# Nanobody changes at the surface of an HNH nuclease domain protein

The target was an HNH nuclease domain-containing protein from Streptomyces.

Target sequence: MARKVKELEGDQCQICGTALRYLNRPYSEAAHIRGLGRPHHGPDELQNLLCLCANCHVLFDGLEIYVAPDGLVRGTRGSREPRPLRRDPRHPMDEAHLGYHRNLCNLNARKPAAD

Starting nanobody, numbered sequentially along the chain: EVQLVESGGGLVQPGGSLRLSCAASGFTFSSYNMAWFRQAPGKEREFVAESQTNGRAYYGASVVGRFTMSRDDSKNTVYLQMNSLRAEDTAVYYCAAARQPVGLSTGDYWGQGTLVTVSS

Predicted complex (target, then binder):
Amino acid sequence: MARKVKELEGDQCQICGTALRYLNRPYSEAAHIRGLGRPHHGPDELQNLLCLCANCHVLFDGLEIYVAPDGLVRGTRGSREPRPLRRDPRHPMDEAHLGYHRNLCNLNARKPAAD
Amino acid sequence: EVQLVESGGGLVQPGGSLRLSCAASGFTFSSYNMAWFRQAPGKEREFVAESQTNGRAYYGASVVGRFTMSRDDSKNTVYLQMNSLRAEDTAVYYCAAARQPVGLSTGDYWGQGTLVTVSS
């Protein structure tokens, strides 16, 4: 599924629109919305994947940004201007996975900064 | 010398449709990605749609399924068909052109905008 989501979104970041090239080839990363394996048990399917650049992938996995129910990408601590998630119309998305990730972001926002 | 001229804005009821046009001149149209952005009062400019030279099209998640962008290279024109309009679609809509995908750049050229008001 990782190769499929990158092909579908044309190796362009769905958050910032970045179209990187690395070693003279397109470069992007497939990000699982709900993580595979323990403890999250997310499925390996297109509905659970985003195509992201490295920077946005780090922020997403780090719970610093999330996709809101209105389709806008927001900062977990409110520090970022909202922007729409970019989508190819053929890319199916599952709100259950986005909601799962968003809940992790909400829980993370209640934690104090690391000492 | 470079011009992007939007037209087709107006007042429309919720659930209605409008078709925006953007006529381009002064550059090699077929070499540029074309995009629509919008800006509601008091808000930051928001990506709406992009039609890339490679034939790919992208949409903001808030409009995907309702808006369709198209381009006609023979007329140097892009269109935005807006269906199922909602009050939150009220904004000034801007046409933009860029050599790179719009997400890394704010556009090389911009139009002056056309107002769309969705109100009952």

All structures and binding effects described here were predicted by computation, and none was measured.

## CDR2 and the target surface around Q12 and R86

The first candidate carried Y59K in CDR2. Y59 made a main-chain hydrogen bond with target R87 and rested against target P89. Predicted binding deteriorated sharply versus the starting design, which was kept. The variant could not be placed reliably on the target. Lysine can make the same backbone bond, so the loss probably arose from replacing a broad ring with a flexible, charged chain.

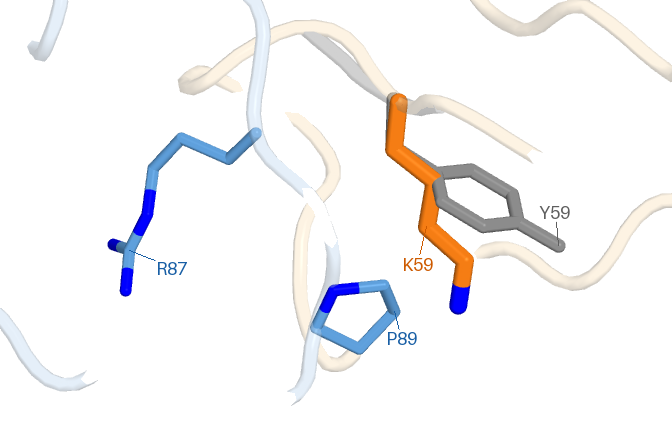
Y59K overlaid on the earlier pose, with the old side chain gray, the new one orange, and target residues R87 and P89 blue. Throughout, dashed lines are the polar contacts of just the one model drawn; the discussion ignores those that don't recur across predictions.

Next came E50R and Y58F in CDR2, with L104I in CDR3. E50 formed a salt bridge with target R86, and L104 grazed target C16. Y58 lay against target E9, Q12 and R86, hydrogen bonding to Q12 and the E9 backbone. Relative to the starting design, this was predicted to be a far poorer binder, and it was dropped. No dependable complex emerged. An arginine facing target R86 could be repelled, and phenylalanine lacks a hydrogen-bonding hydroxyl, but the effects could not be separated.

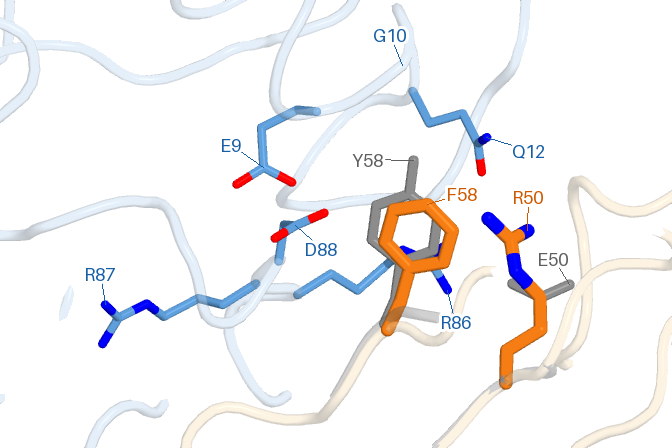
Y58F and E50R overlaid on the earlier pose, near target E9, Q12 and R86.

Y58R alone replaced that same tyrosine against target E9, Q12 and R86. The predicted binding outlook was negative, so the starting design stayed. The binding geometry was uncertain. Although arginine might pair with target E9, it would also put positive charge beside target R86 and remove a ring that seemed to suit the site.

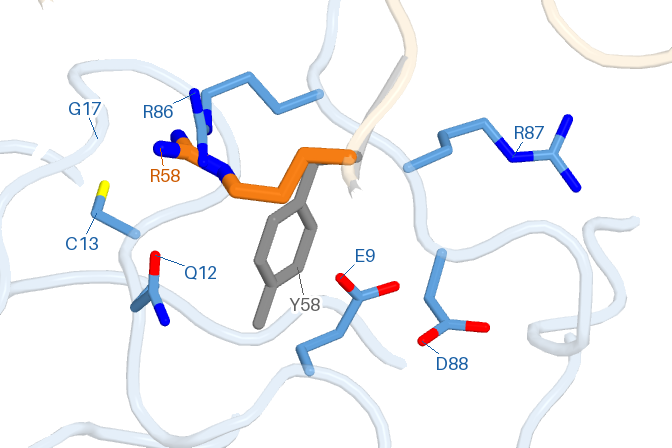
Y58R overlaid on the earlier pose, near target E9, Q12, R86 and D88.

The next candidate combined Q52N and Y58H in CDR2 with T106G in CDR3. Q52 hydrogen bonded to target Q12, Y58 lay against target E9, Q12 and R86, and T106 had no consistent partner. Introducing these changes gave tighter predicted binding, and this became the best design so far.

N52 kept the bond to target Q12. H58 hydrogen bonded to target E9 and Q12 while retaining the tyrosine's packing partners. Elsewhere, binder V64 met target D88, binder P101 met target G17, and the backbone of binder V102 bonded to target R86. Binder E44 moved clear of the like-charged target E81, while binder A61 lost its contact with target G71 and its backbone bond to target L85. Smaller polar side chains may have let CDR2 settle differently and brought CDR3 in, though no single change could be credited.

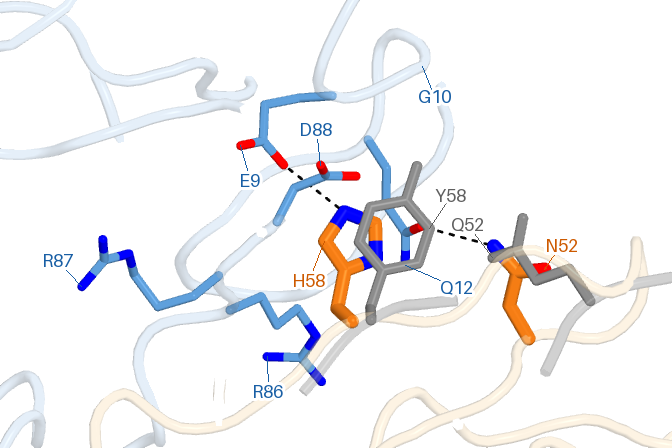
Y58H and Q52N beside target E9, Q12 and R86.

## CDR3 beside target R86

On that background, V102F changed the CDR3 residue whose backbone bonded to target R86. The computed verdict was improved binding, and F102 was carried forward. The backbone bond persisted, and binder E50 gained a hydrogen bond to target Q12. The ring made no new contact of its own, so any benefit was probably indirect, perhaps through the shape of the loop.

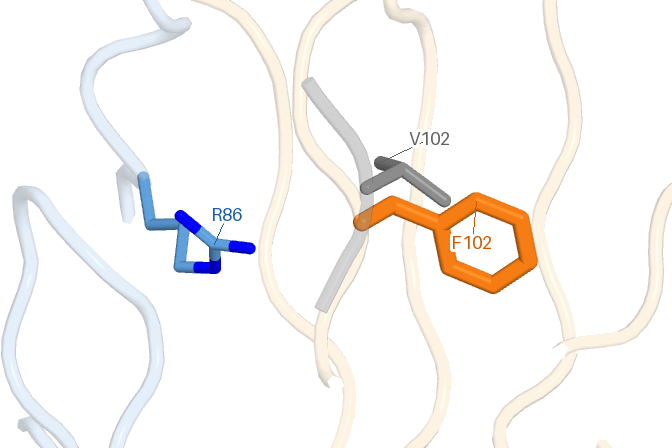
V102F beside target R86.

## CDR2 against target R87 and P89

Y59L put an aliphatic side chain where tyrosine met target P89 and paired with the target R87 backbone. Predicted binding fell steeply versus the best design so far, and the change was discarded. Leucine kept both contacts, but the nanobody shifted. Binder R56 lost its salt bridge to target D88 and its packing against target E9, and binder H58 left target R86. Framework E46 and F47 met target P84 and R86 respectively, while binder E44 again approached target E81. The tyrosine may therefore help set the orientation of the whole interface.

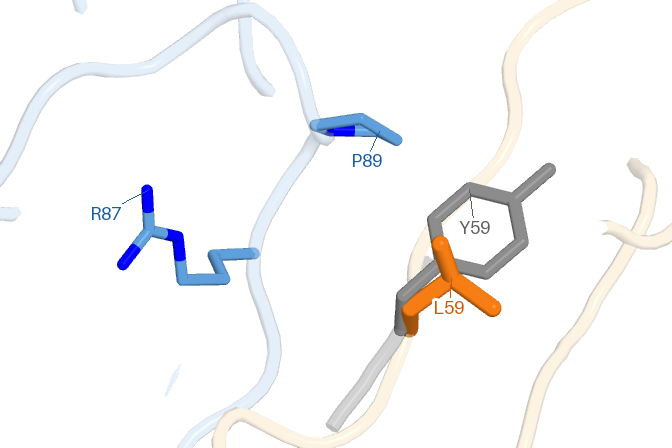
Y59L beside target R87 and P89.

Y59T tried a small, polar replacement for the same ring on target P89. Relative to the best design so far, it made a much poorer predicted binder, so tyrosine stayed. There was no trustworthy placement to inspect. Threonine was probably too short to supply the support the ring gave.

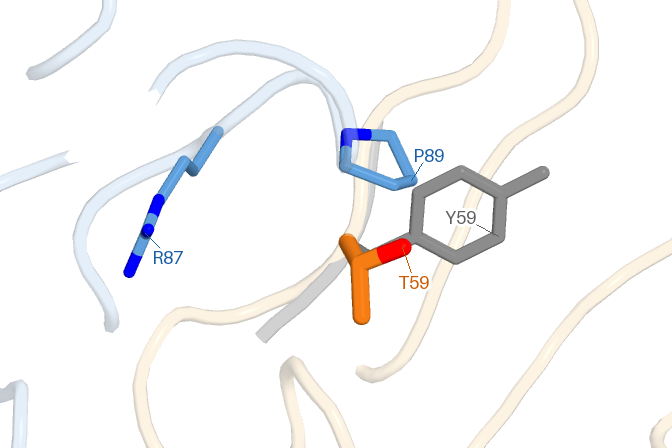
Y59T beside target R87 and P89.

## The target's E7 to G10 and P82 to R90 stretches

R56F and H58N in CDR2 came together with P101R in CDR3. R56 hydrogen bonded to the backbone of target L8 and E9, lay along E9 and G10, and formed a salt bridge with target D88, close to the like-charged R90. H58 engaged target E9, Q12 and R86, and P101 touched target G17. The predicted outlook was strongly negative, and none was kept. The complex was poorly defined. Lost polar bonds at position 56, a missing ring at 58 and a more flexible CDR3 could each have contributed.

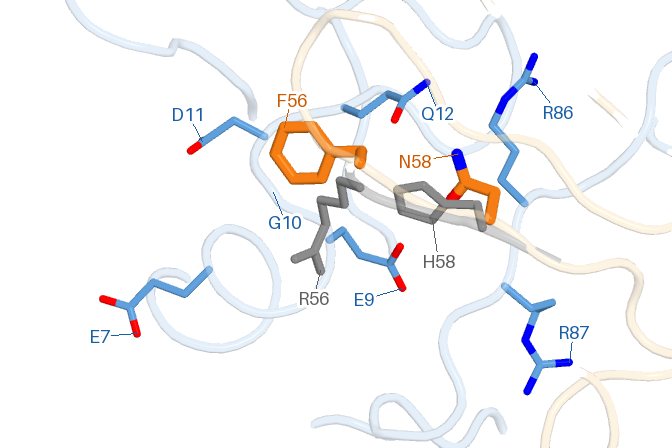
R56F and H58N overlaid on the earlier pose, near target E9, G10, Q12 and R86.

Another candidate combined R56Y, A57L and L104E. R56 linked the target L8 and E9 backbone to target D88, which its CDR2 neighbour A57 only brushed. L104 by now sat against target L72, P82, R83 and P84. With these changes the model showed looser binding, and they were set aside.

In a shifted pose, Y56 bonded to the target E7 backbone and lay along L8 to G10, while L57 skimmed target R87 and D88. E104 gained packing and a main-chain bond with target C16, plus a salt bridge to target R83. However, binder H58, V64 and P101 lost their packing against target R86, D88 and G17 respectively, and binder E44 neared target E81. The new interactions apparently did not repay these costs and the missing bridge to target D88.

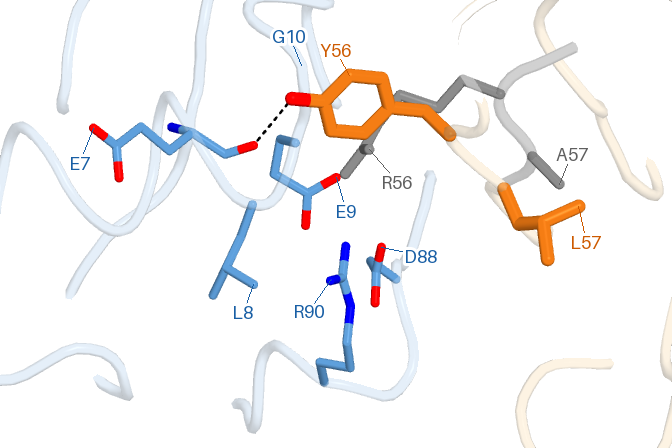
R56Y and A57L beside target E7 to G10, D88 and R90.

E50Y, Y59Q and L104F followed. E50 bonded to target Q12 and R86, Y59 met target R87 and P89, and L104 covered the patch around target P84. The computed verdict was greatly reduced binding, leaving the best design so far in place. No reliable arrangement was found. Losing Y59 might have been enough, judging from its single replacements, so this said little about phenylalanine at 104 or the removal of the charge at 50.

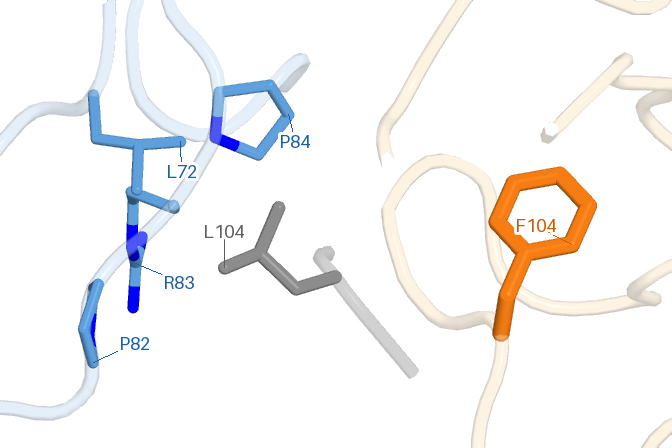
L104F overlaid on the earlier pose, near target L72, P82, R83 and P84.

R56K changed the arginine spanning the target L8 and E9 backbone and target D88. Predicted binding improved over the best design so far, and K56 was carried forward. Lysine retained the D88 salt bridge, the L8 backbone bond and the contact with E9, and remained near target R90. It gave up the E9 backbone bond and the G10 contact. Its compact charged tip may fit this spot more easily, although the contacts alone did not explain the gain.

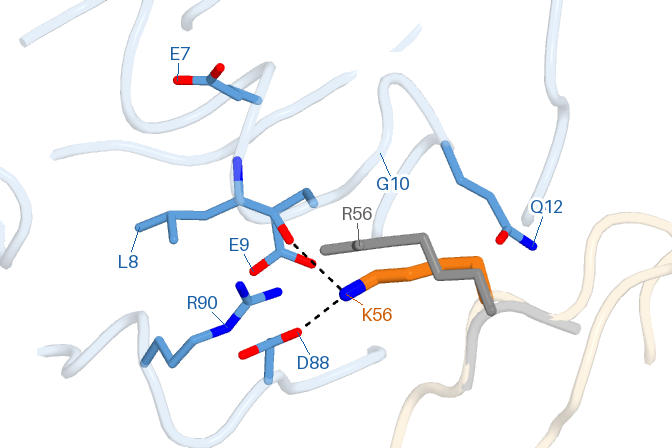
R56K beside target L8, E9, D88 and R90.

Y59R then replaced the tyrosine at target R87 and P89 with a long side chain ending in a flat, charged group. Relative to the best design so far, the result was predicted to bind far more poorly and was rejected. Its position on the target was unresolved. Repulsion from target R87 was possible, but neutral replacements had also fared badly, making loss of the ring the simpler explanation.

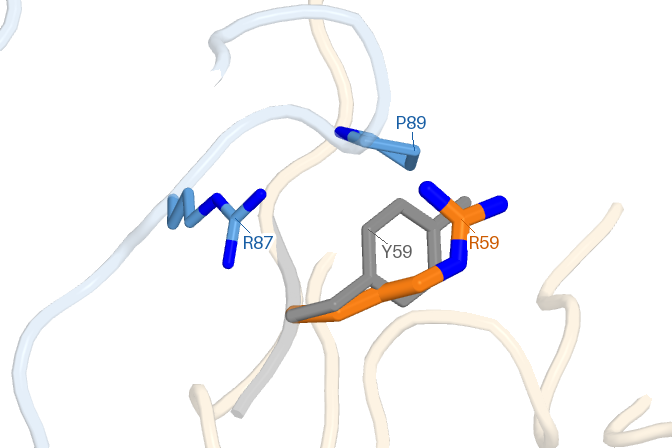
Y59R beside target R87 and P89.

## CDR3 and the surface around target P84 and R86

F102Y added a hydroxyl to a residue that contacted target R86 through its backbone. The predicted binding outlook was strongly negative, and F102 stayed. The variant had no convincing bound arrangement. Since valine and phenylalanine were both accommodated, the position may need a nonpolar side chain, but the known contact did not account for so large an effect.

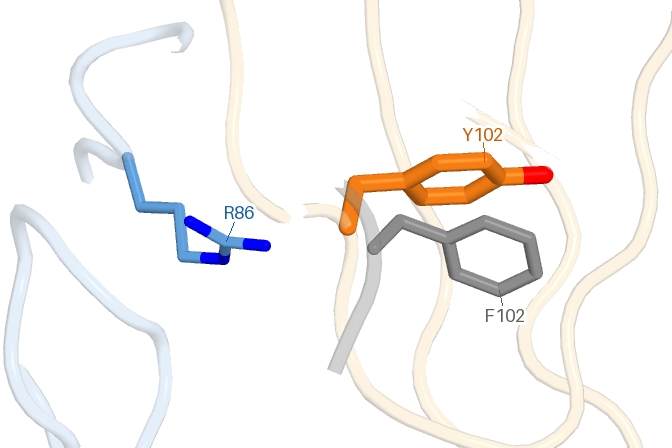
F102Y beside target R86.

H58N in CDR2 was next combined with L104Y and S105Y in CDR3. H58 bonded to target E9 and Q12 and leaned on R86, L104 covered target L72 and P82 to P84, and S105 had no lasting contact. Introducing them gave much looser predicted binding, and they were dropped.

N58 still reached target Q12 and R86 but lost E9. Y104 kept only target L72 and P84, and Y105 grazed target E81. Binder K56 traded its bond to the target L8 backbone for a salt bridge with E9. Thinner packing at both 58 and 104 was a plausible cause, though neither was tested alone.

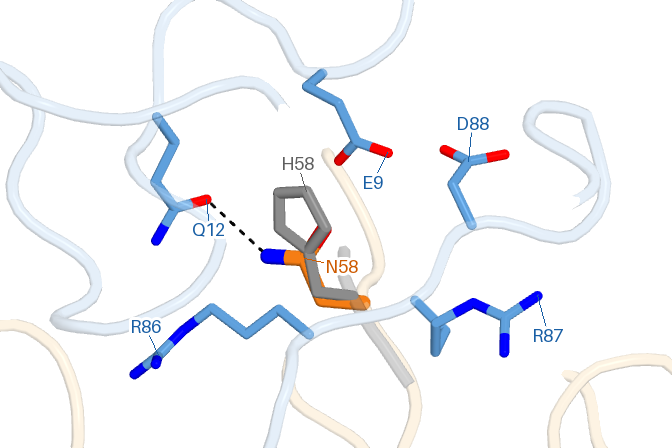
H58N beside target E9, Q12 and R86.

G103F placed a ring on a CDR3 glycine that lightly touched target P84. The computed verdict was severely reduced binding, so glycine was retained. The nanobody could not be positioned with confidence. There may have been too little room between the loop and the target for such a bulky group.

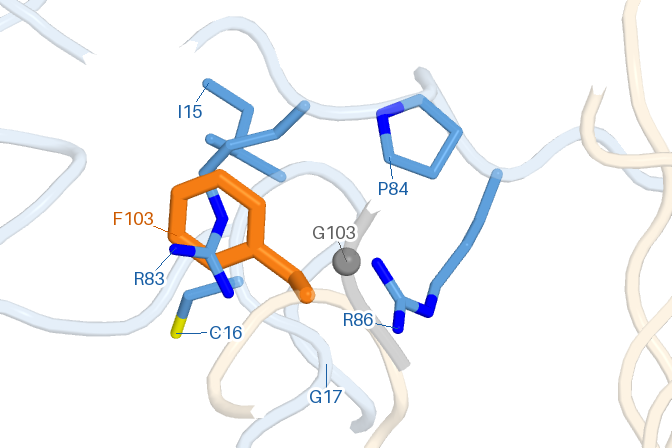
G103F overlaid on the earlier pose, near target C16, G17, P84 and R86.

G103T gave the same glycine beside target P84 a small, branched side chain. Predicted binding held roughly steady versus the best design so far, which was kept. T103 made no persistent contact, and binder L104 slipped off target R83. Glycine thus seemed dispensable, pointing to size as the likely difficulty with phenylalanine.

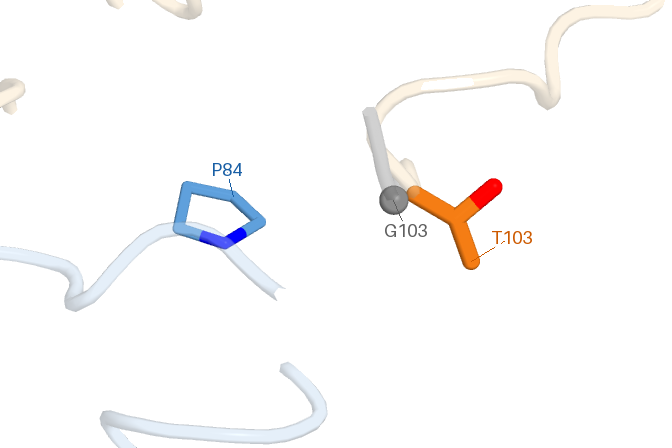
G103T beside target P84.

L104A shortened the leucine lying against target L72, P82, R83 and P84. Relative to the best design so far, it gave an about equivalent predicted binder and was not adopted. Alanine only skimmed target P82 to P84. The leucine's packing, broad as it looked, probably contributed little.

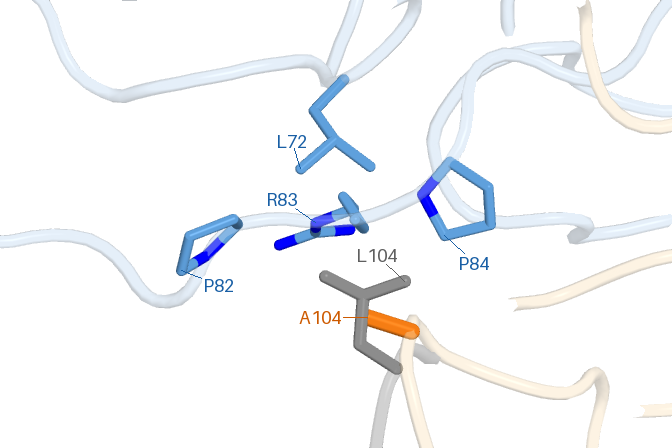
L104A beside target L72, P82, R83 and P84.

## The whole interface

The best design overall carried Q52N, R56K, Y58H, V102F and T106G. It was predicted to bind far better than the start, with a confidently modelled interface.

Final sequence: EVQLVESGGGLVQPGGSLRLSCAASGFTFSSYNMAWFRQAPGKEREFVAESNTNGKAHYGASVVGRFTMSRDDSKNTVYLQMNSLRAEDTAVYYCAAARQPFGLSGGDYWGQGTLVTVSS

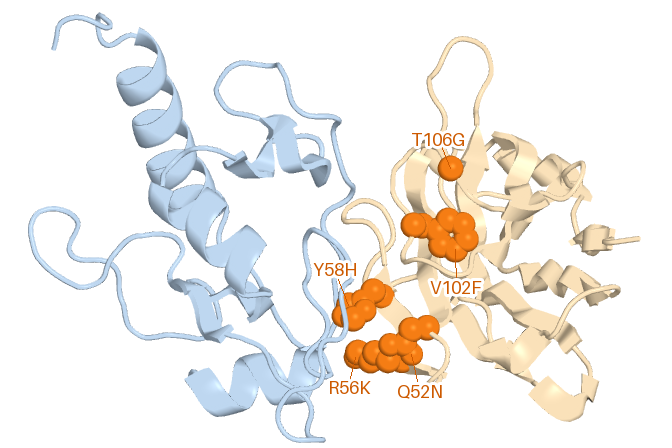
The final complex, with the target pale blue, the binder pale orange and the side chains that differ from the start as orange spheres.

The predictions favored a polar CDR2 gathered around target E9, Q12 and R86. It had an acid at binder position 50 to pair with R86, and compact hydrogen-bonding residues, asparagine at 52 and histidine at 58, whose benefit was seen only together with T106G. Position 56 did best with a positive charge reaching target D88, lysine ahead of arginine. Tyrosine at 59, against target P89, outperformed every replacement tried. Framework F47 and V64 flanked these contacts, on target P84 and R87 to P89 respectively.

In CDR3, where P101 rested on target G17, the predictions favored phenylalanine at 102 and a small residue at 103, while leucine and alanine served about equally at 104. They argued against replacing Y59, or introducing arginine at 58, tyrosine at 102 or a bulky ring at 103. Combinations that removed the acid at 50, put an aromatic residue at 56 or placed asparagine at 58 also fared poorly, though those changes were never isolated.